A tyrosine on a long helix near the target's C-terminal end was the hub of this site, with greasy neighbors above and below it and a lysine one turn or so away. The target was the Cthe-2314-like HEPN domain-containing protein from Flavobacteriales, and the binder was a minibinder of 77 residues. Every structure and every outcome described here was computed; none was measured.

The target sequence: MFEKFRLNKARKKVKKAINDNLISSQESIEQMSKILRDFNGYKYHKHDNFLNLCIFSDVVNIDLTIMLERIRLSERNSEKKLYARVLATVIIDYLENINTLIGRDCLKELTENKMSEFASEFKAINKKFSNFRKENEKQLRDIRNNTIAHKSKNALILTDKIENIDVEEIYNFGMQLQEYSTEFTNLSTKIIYYIVDYMKEGRKL

The starting binder: MKKIKIDPEIFLNLSLKEFEKLIEDLKKGKVNKKSKKYKIYKEFKEKYKKRGFNEYIYRAIVLNLLYAAMEYLFIKK

That tyrosine was Y193. In the starting design it met L16 and F19 from the binder's helix 2 and V62 and L65 from its helix 4. Helix 4 carried most of the interface. Its first turns, with the loop before them, faced a polar, partly acidic patch (target D20, S24, E27, D58), its middle lay over I35, I192 and V196, and its end reached the target's aromatic F39, Y42 and Y44.

The first trial paired K50G with N64H. Binder K50, in the loop before helix 4, gave a backbone H-bond to target K16, while N64, midway along the helix, made only light contact with target Q31. The pair was predicted to improve binding and became the baseline. G50 kept the backbone H-bond, and H64 formed an H-bond to Q31. That added polar contact may have helped, but the two substitutions were never separated.

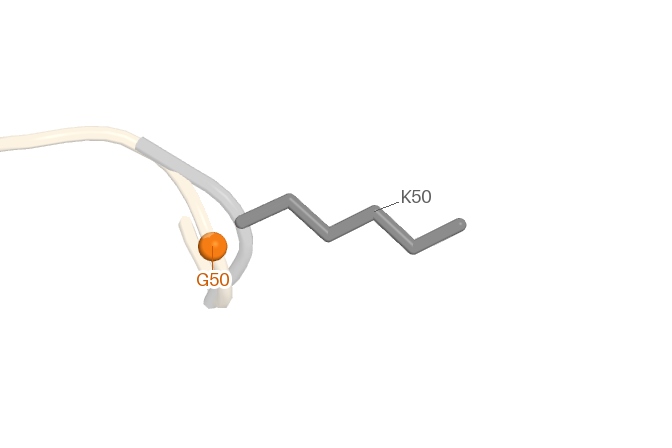
Close-up of K50G, with the old side chain in gray, the new one in orange and target residues in blue, although none is close enough to be drawn. The close-ups each come from a single predicted structure, whose polar contacts are dashed; the discussion ignores those that don't recur across predictions.

Next came F74L, near the end of helix 4, where the binder's phenylalanine lay against target F39, Y42 and Y44. Computed binding went up, and L74 was carried forward. The leucine still touched F39 and Y44 but gave up Y42, while neighboring L73 picked up target K200. The contacts alone did not explain the gain; a smaller side chain may simply have fitted better.

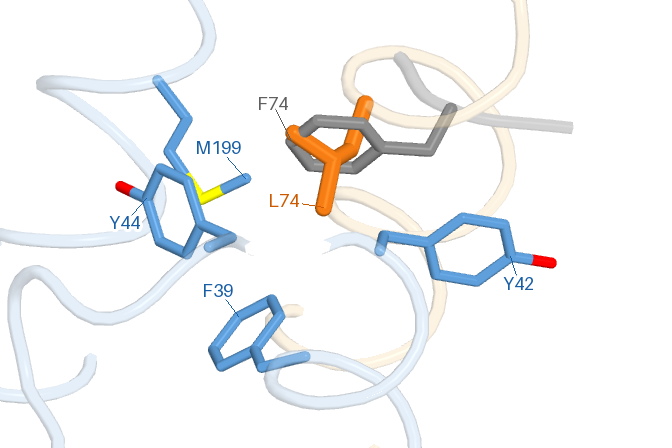
Close-up of F74L beside target F39, Y42, Y44 and M199.

The following trial joined E71I to L74F. Binder E71 had no steady contact with the target, and L74 rested on target F39 and Y44. This variant was predicted to bind more weakly than the baseline, which stayed in place. F74 regained Y42, I71 still touched nothing steadily, and binder Y67 lost an H-bond to target D38. The result agreed with a preference for leucine at 74, though E71I may have contributed.

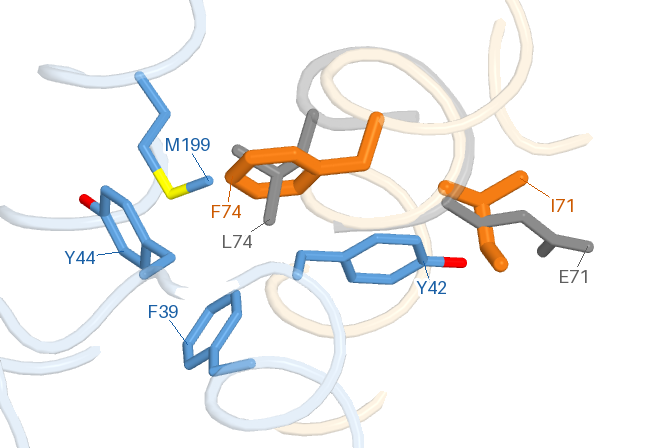
Close-up of L74F and E71I, with target F39, Y42, Y44 and M199.

R51S was tried alone. In the loop leading into helix 4, binder R51 lay against target D20 and I23, H-bonded to S24 and formed a salt bridge with E27. Computed binding went down sharply, so R51 was kept. S51 made only slight contact with target K16, and binder Y56 lost its contact with N61 and its H-bond to T185. Serine, short and uncharged, could not replace the charge pairing with E27, which probably accounted for much of the loss.

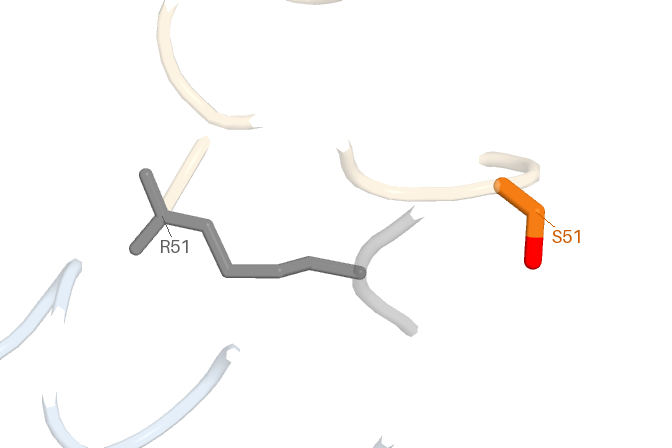
Close-up of R51S, the old binder laid onto the new pose, with no target residue close enough to be drawn.

A69Y put a large aromatic side chain on helix 4 where the binder's alanine had touched target M199. It was predicted to impair binding severely, and the baseline did not change. Y69 reached V196 and K200 as well as M199, yet elsewhere binder M1 lost Q31, and Y56 lost its H-bond to T185. The likely reason was bulk: the new contacts seemed to come at the expense of the fit around them.

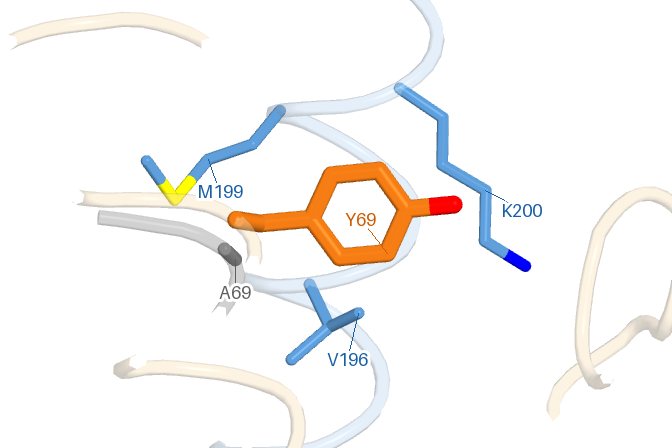
Close-up of A69Y, with target V196, M199 and K200.

M70E and I75V were tested together near the end of helix 4. Binder M70 sat against target D38 and F39, and I75 against Y42. The double variant was predicted to bind far more weakly, and neither substitution was kept. Its pose was too uncertain for the new contacts to be read. A negative charge near D38 was the more likely culprit than the mild trim from isoleucine to valine, but the trial could not prove it.

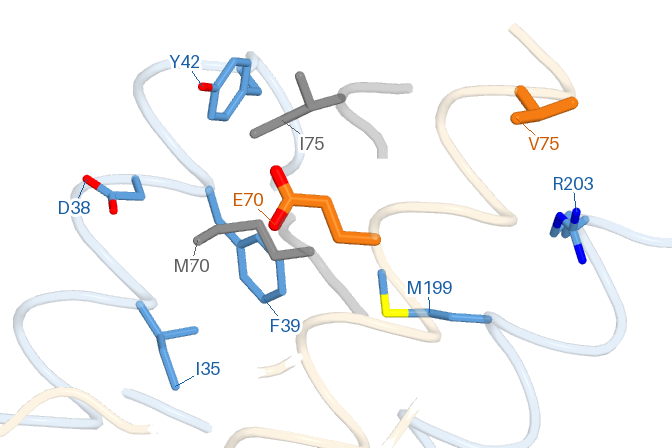
Close-up of M70E and I75V, the variant laid onto the earlier design's pose, with target I35, D38, F39, Y42, M199 and R203.

With L66E, a single substitution fell in the middle of helix 4, where the binder's leucine was surrounded by target I35, F39, I192 and V196. Computed binding dropped steeply, and L66 remained in the baseline. No dependable placement emerged for the glutamate. A charged side chain was probably a poor match for such greasy surroundings.

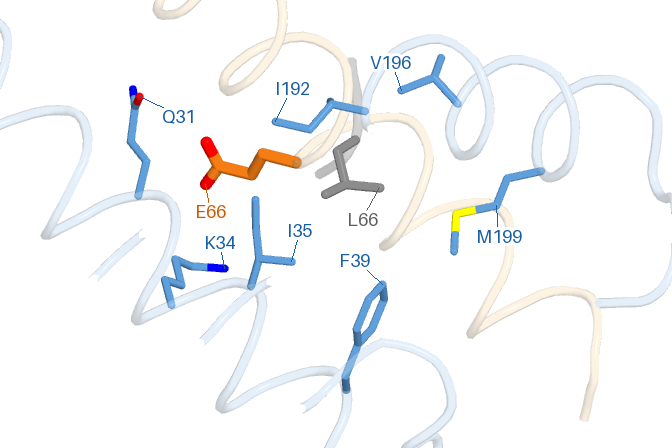
Close-up of L66E, with target Q31, K34, I35, F39, I192, V196 and M199.

V62L was combined with L65K on the face of helix 4 turned toward Y193. Binder V62 touched target T189, I192 and Y193; L65 touched Y193 and V196. The pair was predicted to impair binding, and the baseline stood. L62 held all of its predecessor's contacts, whereas K65 kept V196, lost Y193 and came near target K200. Repulsion between the two lysines may have contributed, though V62L could not be cleared.

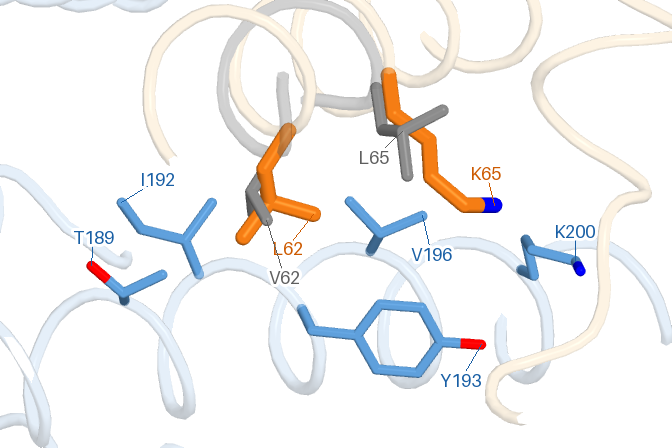
Close-up of V62L and L65K, with target T189, I192, Y193, V196 and K200.

In the M70F and L74I trial, both binder positions faced the aromatic end of the site: M70 lay on target D38 and F39, L74 on F39 and Y44. Computed binding was essentially unchanged, so the baseline was retained. F70 extended to Y42 and Y44, and I74 touched Y42, Y44 and M199 but no longer F39. Meanwhile H64 lost its H-bond to Q31, and Y56 its H-bond to T185. Gains and losses may have offset each other.

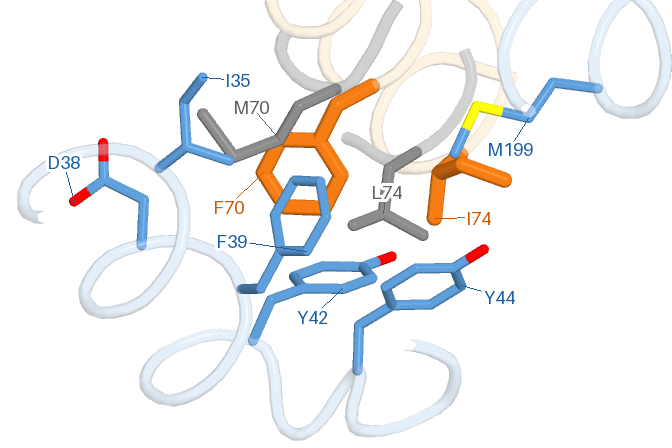
Close-up of M70F and L74I, with target I35, D38, F39, Y42, Y44 and M199.

F11Y and R59S were then made together. Binder F11, on helix 1, touched target V196 and K200 and gave K200 a backbone H-bond. On helix 4, R59 formed a salt bridge with D58, H-bonded to S28, S188, T189 and the backbone of T185, and lay against I192. Predicted binding was far weaker, and both original residues stayed. The pose was too uncertain to show what replaced them. Loss of the arginine's charge beside D58 was a plausible cause, but F11Y was not tested separately.

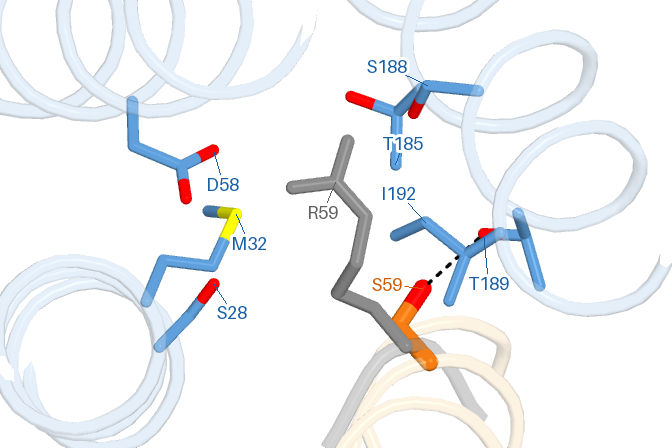
Close-up of R59S, with target S28, M32, D58, T185, S188, T189 and I192.

The E20K and A60N trial touched two different helices. Binder E20, on helix 2, had no steady target contact; A60, on helix 4, gave a backbone H-bond to target Q31. The combination was predicted to bind more tightly, and both substitutions entered the baseline. K20 still touched nothing steadily. N60 kept the backbone H-bond, and its side chain H-bonded to Q31 and to the backbone of S24 and S28 while also lying against E27. A small polar side chain suited this polar patch, which probably helped, though any effect of K20 remained unresolved.

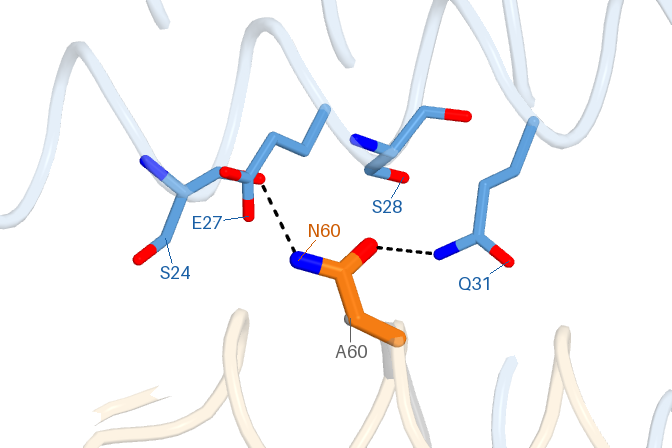
Close-up of A60N, with target S24, E27, S28 and Q31.

L63I and H64N changed adjacent positions on helix 4. Binder L63 filled a space lined by target S28, Q31, M32, I35 and I192, and H64 lay against Q31. Computed binding fell heavily, leaving the baseline as it was. I63 lost I35 and I192, N64 met Q31 only lightly, and N60 lost its backbone H-bond to Q31. Isoleucine's different shape may have filled the space less well, but the contribution of H64N was not isolated.

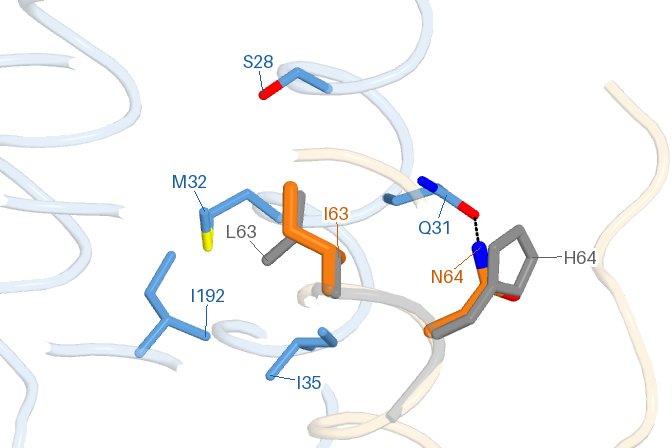
Close-up of L63I and H64N, with target S28, Q31, M32, I35 and I192.

N54Y altered the loop just before helix 4, where the binder's asparagine had only light contact with target N21 and S24. It was predicted to bind more weakly, and N54 was kept. Y54 settled against A17 and D20, and F11 regained contacts with V196 and K200, but H64 lost Q31. These mixed changes did not clearly explain the result.

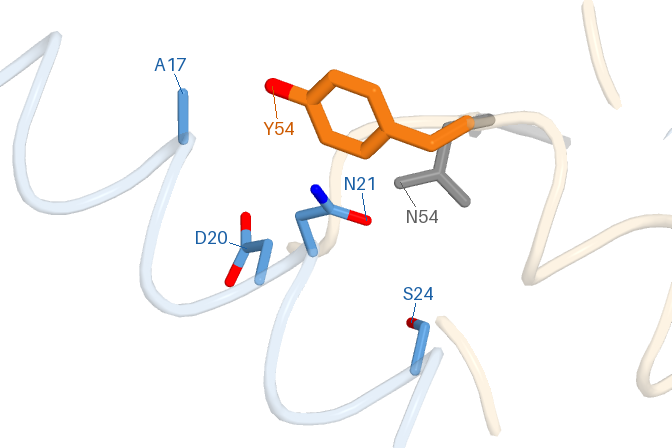
Close-up of N54Y, with target A17, D20, N21 and S24.

L63Y returned to the space at the middle of helix 4, where the binder's leucine touched target S28, Q31, M32, I35 and I192. Predicted binding was much poorer, and the leucine stayed. Y63 touched those same residues, but N60 lost its side-chain H-bond to Q31, and H64 lost its contact there. Tyrosine's greater size and polar hydroxyl may have suited the space badly; the local contacts alone did not show why the drop was so large.

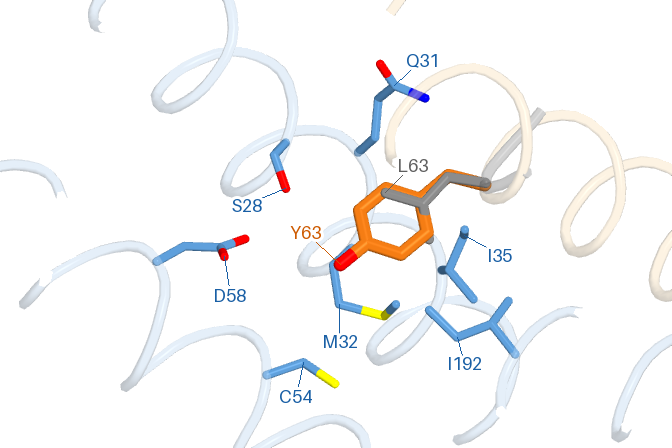
Close-up of L63Y, with target S28, Q31, M32, I35, C54, D58 and I192.

N54S was paired with L74F. Binder N54 made light contact with target N21 and S24, and L74 lay on F39 and Y44. Computed binding went down, and the baseline was left alone. S54 had no steady contact; F74 added Y42, but L73 lost K200 and R203. The larger ring may have disturbed its neighbor, though N54S could also have played a part.

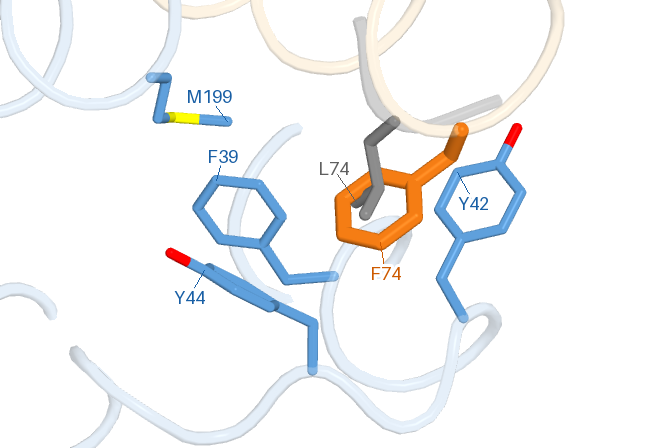
Close-up of L74F, with target F39, Y42, Y44 and M199.

The overall best was therefore the baseline set by the E20K and A60N trial. It carried K50G, N64H, F74L, E20K and A60N, and was predicted to bind far more tightly than the starting design.

The final binder: MKKIKIDPEIFLNLSLKEFKKLIEDLKKGKVNKKSKKYKIYKEFKEKYKGRGFNEYIYRNIVLHLLYAAMEYLLIKK

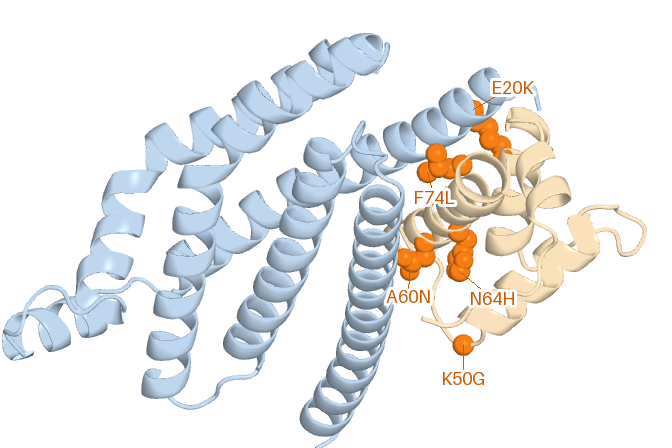
The whole final complex, with the target in pale blue, the binder in pale orange and the side chains that differ from the start shown as orange spheres.

Taken together, the predictions favored a binder whose helix 4 matched the target's change from polar to greasy. At the polar end, they favored arginine at 51, facing E27, and probably at 59, facing D58, although R59S was tested only alongside F11Y. Asparagine at 60 looked well suited to S24, S28 and Q31, and histidine at 64 to Q31, but both arrived with partners. N54 was best left alone, since neither variant there helped.

Over I35, I192 and V196, the predictions favored leucine at 63 and 66 and argued against a charge at 66; at 65, a lysine near K200 also looked unwise. Position 69 called for something small. Facing F39, Y42 and Y44, position 70 appeared to want an uncharged, greasy side chain, and position 74 favored leucine over phenylalanine. More contact was not a reliable guide: A69Y and L74F both touched more of the target locally, yet the variants carrying them were predicted to bind more weakly.